Designing a minibinder against a bacterial sulfotransferase family protein

The target, a bacterial sulfotransferase family protein (possibly a single domain of it): MIISREHNFIFLKTEKTASSTLEKYLRSTIRDRELLVPATPKNKKLIIRSHGTLAESSFCGGLGGASRILPNFLGLHGHARAEDIRKFLGADLFDSYKIITSERNPWDRQISLFWHRSSKRGRAVTPESFNAAMHSTLYNLRHYNRLRNWEIYSIDGRPCAHKVIRFENLKEDLKEIATALGLEFGDGIPHERGQYGRLGADYKYFYQDSTRDLIYDWYRNEIDHFGYKF

The starting binder, 90 residues long: MKEVMDAIIAAAKSDPDDDKELKKALKLIKANKKDLKEMEKELAKAIKELEPNSPAWQRAKNFLELIKKLIKEPEDEVDKIIDKLLKEMQ

Predicted starting complex, target first:
Amino acid sequence: MIISREHNFIFLKTEKTASSTLEKYLRSTIRDRELLVPATPKNKKLIIRSHGTLAESSFCGGLGGASRILPNFLGLHGHARAEDIRKFLGADLFDSYKIITSERNPWDRQISLFWHRSSKRGRAVTPESFNAAMHSTLYNLRHYNRLRNWEIYSIDGRPCAHKVIRFENLKEDLKEIATALGLEFGDGIPHERGQYGRLGADYKYFYQDSTRDLIYDWYRNEIDHFGYKF
Amino acid sequence: MKEVMDAIIAAAKSDPDDDKELKKALKLIKANKKDLKEMEKELAKAIKELEPNSPAWQRAKNFLELIKKLIKEPEDEVDKIIDKLLKEMQ
Repeated sequence: MIISREHNFIFLKTEKTASSTLEKYLRSTIRDRELLVPATPKNKKLIIRSHGTLAESSFCGGLGGASRILPNFLGLHGHARAEDIRKFLGADLFDSYKIITSERNPWDRQISLFWHRSSKRGRAVTPESFNAAMHSTLYNLRHYNRLRNWEIYSIDGRPCAHKVIRFENLKEDLKEIATALGLEFGDGIPHERGQYGRLGADYKYFYQDSTRDLIYDWYRNEIDHFGYKF
Repeated sequence: MKEVMDAIIAAAKSDPDDDKELKKALKLIKANKKDLKEMEKELAKAIKELEPNSPAWQRAKNFLELIKKLIKEPEDEVDKIIDKLLKEMQ
């Protein structure tokens, strides 16, 4: 997640939408010396990351005690919900930011998750294995299988993002948003987190009709709100 | 009830490739099937103490969905459902 005071935006990090790649790219284009990456609601610590191209080595050095929060500087952080960030910052400050996130066709997104998990375990991905796993109670207890992206960018059950970078239109959406925010948009979008790891047009190959309908039921909010089609 | 919650949370935090905590949680749910409505309420509270969108939080939500389904079933059907899951892990 990113909070840019100078460029007046919050980037919400969603799952299986290339959000980690987008976060890395946005950080590389920001000139802010103070980049707020809030902790989880339970931690309630404000995490500040200084980003400078002029060999500034001070991590949060200007903020005294608040500078002791390191987790986002040294590693991956959780996907903080907009609701929790708003509670942390206060409504007035949160509402002053442009809220930006990313999303992906949920049927395609689900295959990307299954591929990622199966690859880590050396397991083959087939229509048979995918459909069996989606309907398996045991698989769903062993794994976080139903993603909660809707909860990340919703407050009181309503989406709060002003701009959404669509995975299916990544370059153009990112260019539009970077221009609107006054960021310098580079020619290269990072490919580190598998912009090519999704099956794209091939995701339909894996779906039985019952699994298509199950995934619609799980992600009805995203599908209906963004107008996604199988 | 604390024992059941602790077992569910331990299962939600466990290695996905190690069924020890998952088996324990399912056995405790079965043993306490008369208290499924209370179990739903207490698990919803316990989930609020987990880091939002963490793997454990998402897995605990899936346990909550299972409990919601079990509430709708007769006790003998709850036993059959849980016993089937336990058999699948053998």

The site combines target helices and loops, mainly the stretch from T137 to R148. The binder's helix 4 lies along target residues N140 to Y144 and reaches R148, while its helix 5 rests on T137 and L138. Binder D17 and D19 form salt bridges with target R121 and R142, and binder P52 touches target R81.

All structures and binding effects here are computed, not measured. Each mutant is built from the best design so far, the current lead, and compared with it.

1. How do D to N at position 17 and F to Y at position 63 affect recognition of the target? Prediction: recognition looks essentially the same. In a binder loop, N17 replaces the salt bridge to target R121 with a hydrogen bond and some packing. On helix 4, Y63 lies against target L141 just as the phenylalanine does. Both mutations preserve shape, which may be why they are tolerated. The starting design remains the lead.

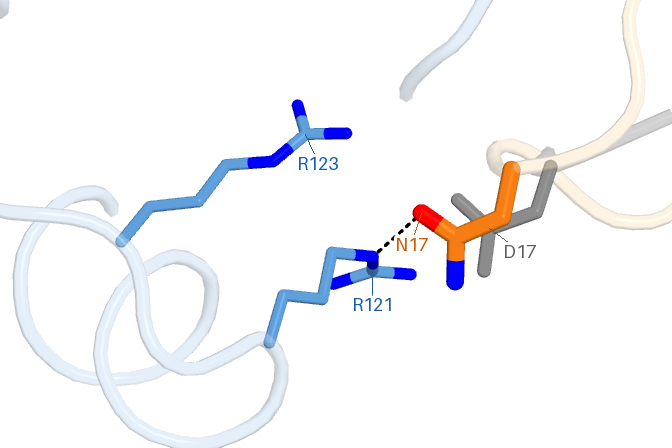
D to N at binder position 17 beside target R121 and R123, with the old side chain gray, the new one orange and target residues blue. Only one of the repeated predictions is pictured each time, with dashes for its possible hydrogen bonds; some don't hold up in repeat predictions, and the text doesn't count them.

2. Would D to I at position 19 and L to F at position 66 hurt how the binder sticks? Prediction: yes, badly. In the lead, D19 on helix 2 pairs with target R142, and L66 on helix 4 only grazes target T137 and L141. The mutant has no reliable docked structure, so its contacts cannot be read. Isoleucine cannot form a salt bridge, a plausible cost, but the two mutations cannot be separated here. Neither is kept.

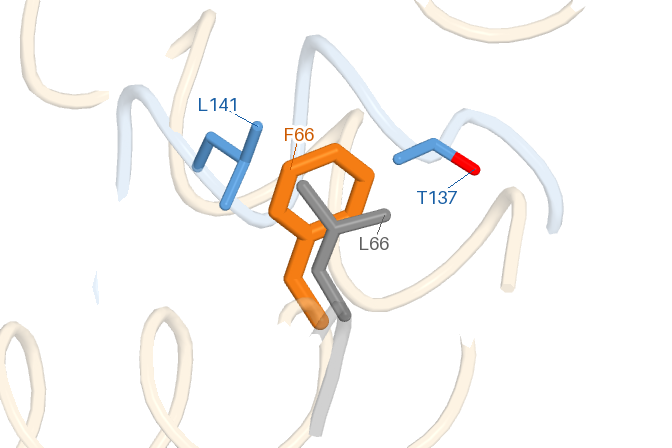
L to F at binder position 66, laid onto the lead's pose near target T137 and L141.

3. Would D to N at position 19 and R to Y at position 59 be a step backward? Prediction: no, more like standing still. Binder N19 still reaches target R142, now through a hydrogen bond. On helix 4, Y59 gives up the arginine's hydrogen bonds to the backbone of target L141 and R142, yet keeps its packing on R142, H143 and Y144. Elsewhere, binder N62 gains contact with target L141, binder P55 leaves target Y144, and binder K61 comes close to the like-charged target R148. Gains and losses may roughly cancel, and the lead stays.

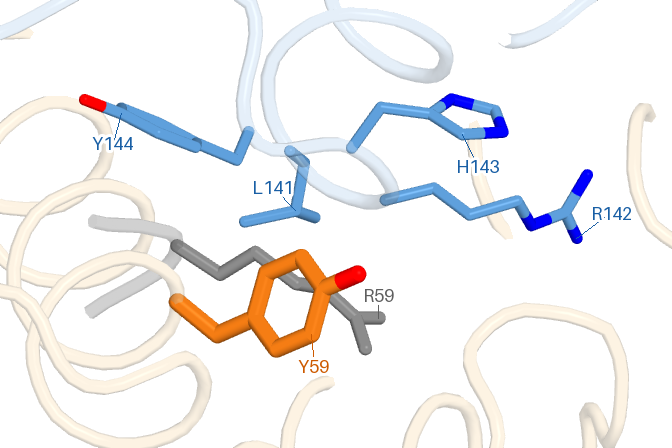
R to Y at binder position 59, with target L141, R142, H143 and Y144.

4. Do D to W at position 19 and L to I at position 66 strengthen binding? Prediction: no, binding gets weaker. Binder W19 leans on target R142 without offering it a negative charge, and I66 packs on target T137. Binder P16 and L22 also pick up contacts with that arginine, but these apparently do not make up for the lost salt bridge. The isoleucine could share the blame, and both mutations are dropped.

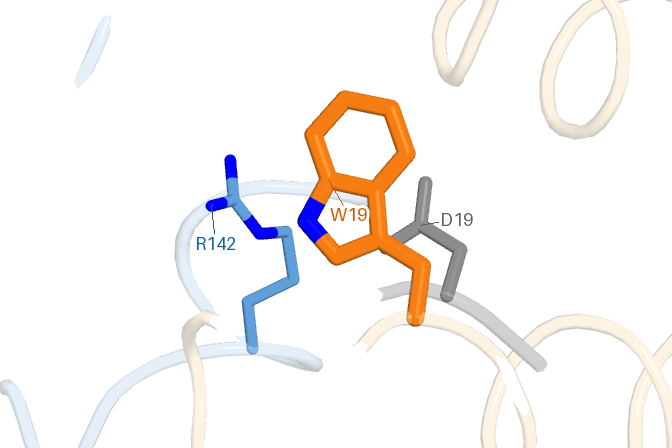
D to W at binder position 19, next to target R142.

5. What happens to recognition with P to E at position 16 and R to M at position 59? Prediction: it hardly changes. The binder's loop proline only brushes the target, whereas E16 forms salt bridges with target R117 and R121 and hydrogen bonds to H143. Binder M59 loses the arginine's hydrogen bonds to the target backbone, but its long, flexible chain packs along target L141 to Y144. The new charge pairs may offset that loss, or both changes may matter little. The lead is unchanged.

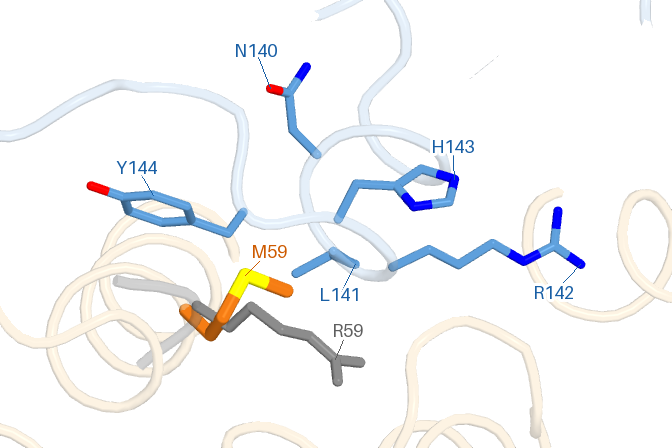
R to M at binder position 59, alongside target N140 to Y144.

6. Would D to Q at position 19 and E to Y at position 49 harm the binder's grip? Prediction: yes, severely. The mutant cannot be placed on the target with any certainty. Binder E49, on helix 3, has no consistent target contact in the lead, which turns suspicion toward losing the salt bridge between binder D19 and target R142. Glutamine is neutral and longer than aspartate, so it may fit poorly, though an indirect effect of the tyrosine is possible. Neither mutation is kept.

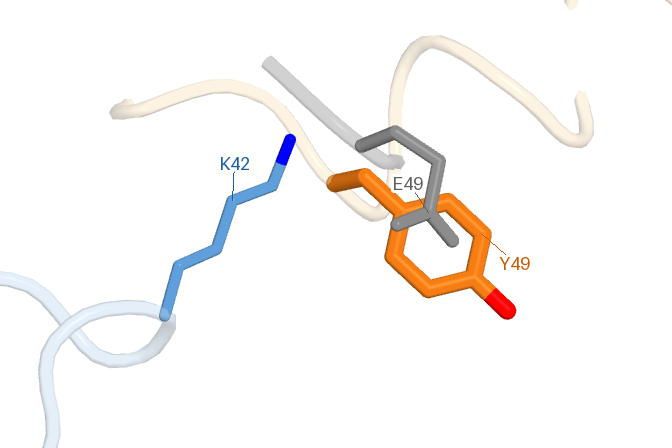
E to Y at binder position 49, laid onto the lead's pose, with target K42.

7. Would L to F at position 66 and E to Q at position 88 set the binder back? Prediction: no, this is a step forward. Where the leucine barely reaches, binder F66 packs on target T137 and L141, so the larger ring seems to fill spare room beside a hydrophobic patch. On helix 5, Q88 drops a negative charge and touches target L138 more lightly than the glutamate does. The ring is the more visible explanation, but the gain belongs to the pair. The result also suggests that F66 alone does not account for mutant 2. This mutant becomes the current lead.

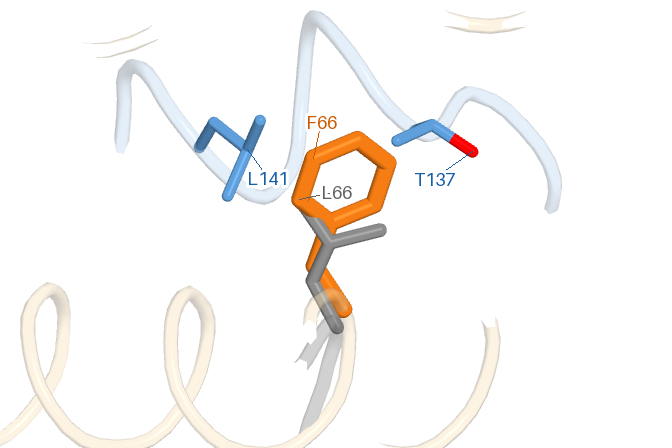
L to F at binder position 66, with target T137 and L141.

8. Do P to Y at position 52 and Q to L at position 88 tighten binding? Prediction: no, they weaken it. In a binder loop, Y52 keeps the contact with target R81 and adds a hydrogen bond to target E151. Binder L88, like the glutamine, only skims target L138. Meanwhile, binder R59 loses its packing on target Y144. Perhaps proline's rigidity helps position the neighbouring helix, though the contacts do not settle it. The lead stands.

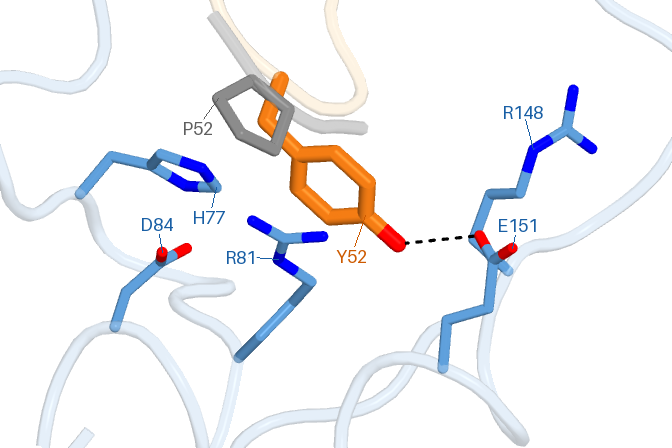
P to Y at binder position 52, among target H77, R81, D84, R148 and E151.

9. How is recognition affected by P to Q at position 16 and S to Y at position 54? Prediction: recognition suffers. Binder Q16 finds no lasting partner on the target. The small loop serine at 54 only grazes target H77, while the tyrosine packs on target Y144 and R148. But the binder shifts: its P52 leaves target R81, its R59 leaves target Y144, and its N62 loses a hydrogen bond to the backbone of target H143. The bulky ring may win its contacts by displacing others. Both mutations are discarded.

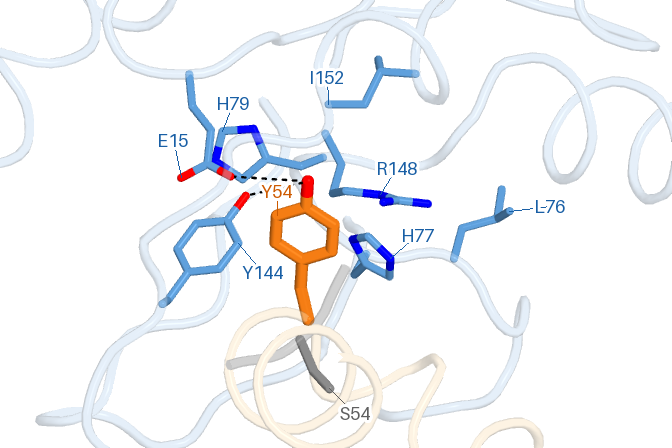
S to Y at binder position 54, with target residues including H77, Y144 and R148.

10. Would Q to E at position 58 and R to S at position 59 hurt binding? Prediction: yes, by a wide margin. On helix 4, E58 keeps the glutamine's packing on target Y144 and R148 and adds a salt bridge to R148. Binder S59, however, barely reaches target H143 and Y144, and the arginine's hydrogen bonds are gone. Since mutants with tyrosine or methionine at 59 hold their ground without those bonds, lost bulk is the likelier problem, although E58 may contribute. The lead does not change.

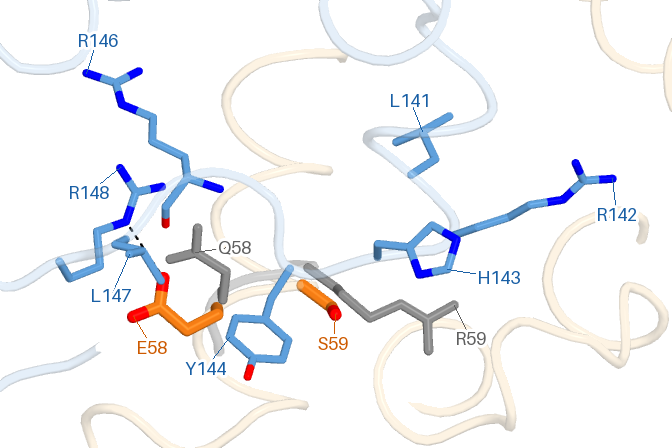
Q to E at binder position 58 and R to S at 59, with target L141 to Y144 and R146 to R148.

11. Would E to Q at position 51 and Q to N at position 58 be a step backward? Prediction: no, binding improves. The binder's loop glutamate hardly touches target H77, whereas Q51 packs on it and hydrogen bonds to the backbone of target G75. The shorter binder N58 gives up packing on target R148, stays on Y144 and hydrogen bonds to the backbone of R146. Amides can donate hydrogen bonds as well as accept them, which suits exposed loop backbone, and either mutation could be responsible. Both pass into the new lead.

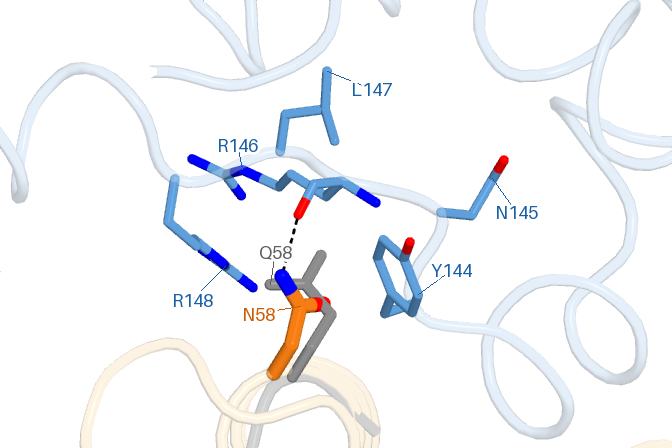
Q to N at binder position 58, beside target Y144 to R148.

12. Do D to L at position 19 and P to Q at position 52 strengthen binding? Prediction: no, it becomes far weaker. No dependable binding arrangement emerges. The mutant gives up the aspartate that pairs with target R142 and the proline that rests on target R81 and D84. Both positions have been changed in earlier unfavourable mutants, so either loss could matter. The lead keeps both residues.

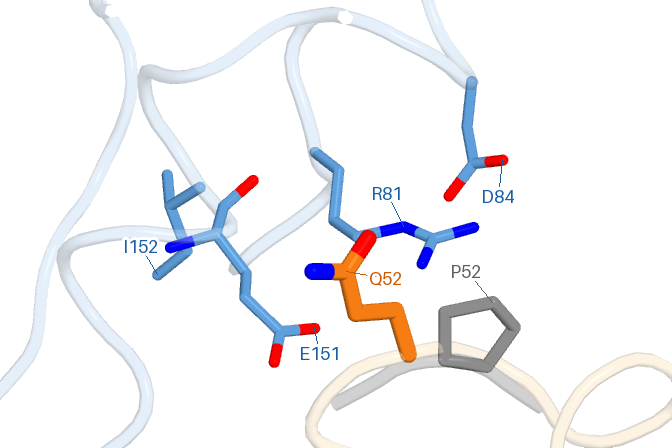
P to Q at binder position 52, laid onto the lead's pose near target R81, D84, E151 and I152.

13. What do F to Y at position 66 and M to L at position 89 do to recognition? Prediction: it stays much the same. Binder Y66 covers target T137 and L141 as the phenylalanine does, and L89 on helix 5 takes over the methionine's contact with target L138. These spots seem to accept similar side chains, with no evident benefit from the added hydroxyl. Neither mutation is carried forward.

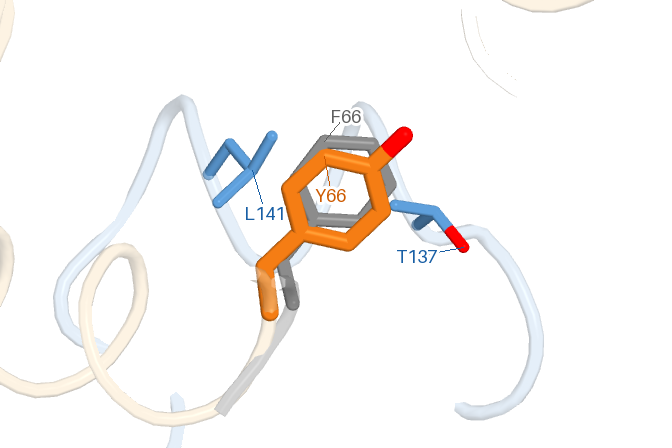
F to Y at binder position 66, with target T137 and L141.

14. Would L to F at position 22 and L to K at position 85 hurt how the binder sticks? Prediction: yes, greatly. In the lead, L22 on helix 2 packs on target L141, and L85 on helix 5 packs on target T137 and L138. The mutant yields no trustworthy complex. Lysine would bring a charge to a hydrophobic contact, and phenylalanine could crowd the interface or the binder's own core, but both explanations are inferences. The leucines stay.

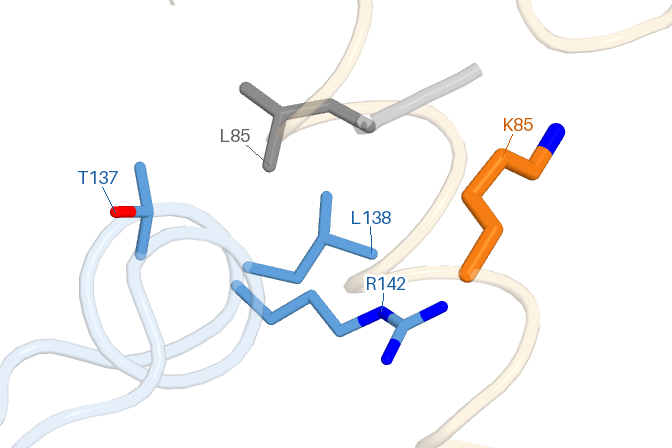
L to K at binder position 85, laid onto the lead's pose near target T137, L138 and R142.

15. Would N to M at position 53 and K to L at position 61 set the binder back? Prediction: no, they move it forward. The binder's loop asparagine hydrogen bonds to the backbone of target H79, while M53 packs among target H77, H79, R81, R148 and I152. On helix 4, L61 loses the lysine's salt bridge with target E151 but still packs on target R148, without placing a positive charge beside it. Broader packing and less repulsion could both help, and their shares are unknown. Both mutations are kept.

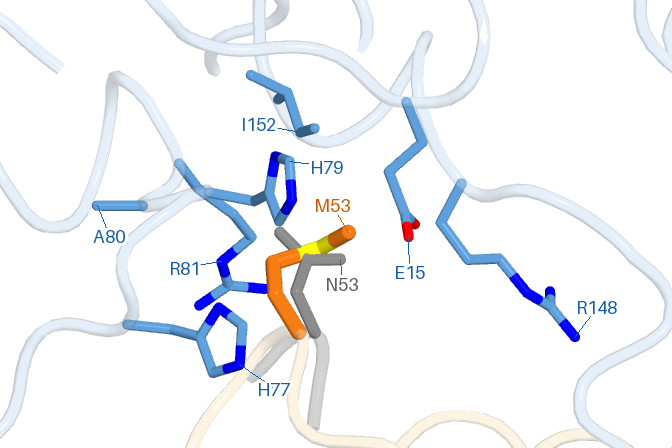
N to M at binder position 53, with target residues including H77, H79, R81, R148 and I152.

Mutant 15 is the best design overall, predicted to bind far better than the start and with a confidently modelled interface. It carries Q51, M53, N58, L61, F66 and Q88.

Its sequence: MKEVMDAIIAAAKSDPDDDKELKKALKLIKANKKDLKEMEKELAKAIKELQPMSPAWNRALNFLEFIKKLIKEPEDEVDKIIDKLLKQMQ

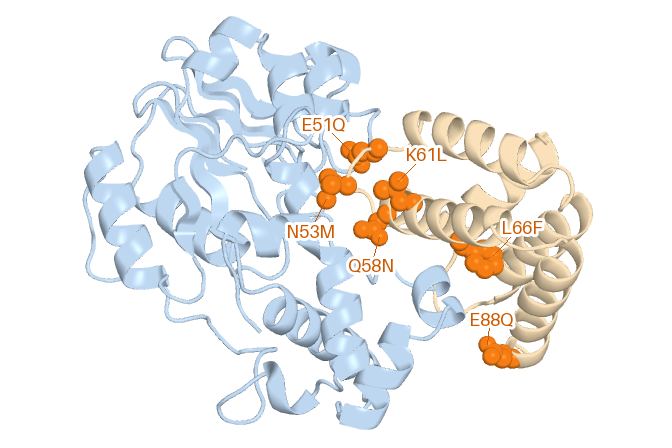
The final complex, with the target pale blue, the binder pale orange and side chains that differ from the start as orange spheres.

So what does this target want? The predictions favor hydrophobic cover over target T137, L138 and L141, supplied by leucines at binder positions 22 and 85, aromatic rings at 63 and 66, and methionine or leucine at 89. Along target R142 to Y144, they favor a large side chain at binder position 59, whether arginine, tyrosine or methionine. Facing target R121 and R142, they favor short polar residues at binder positions 17 and 19: aspartate, with asparagine tolerated.

Around target H77 to R81 and R146 to R148, the favored binder has amides at 51 and 58 to meet the target backbone, proline at 52, methionine at 53 and leucine at 61.

The predictions argue against hydrophobic or longer residues at binder position 19, replacing P52, a bulky ring at 54, a small residue at 59, and combining a larger residue at 22 with a charge at 85. Since every mutation comes with a partner, these preferences are inferred from pairs, and a new hydrogen bond or salt bridge is no guarantee of better predicted binding.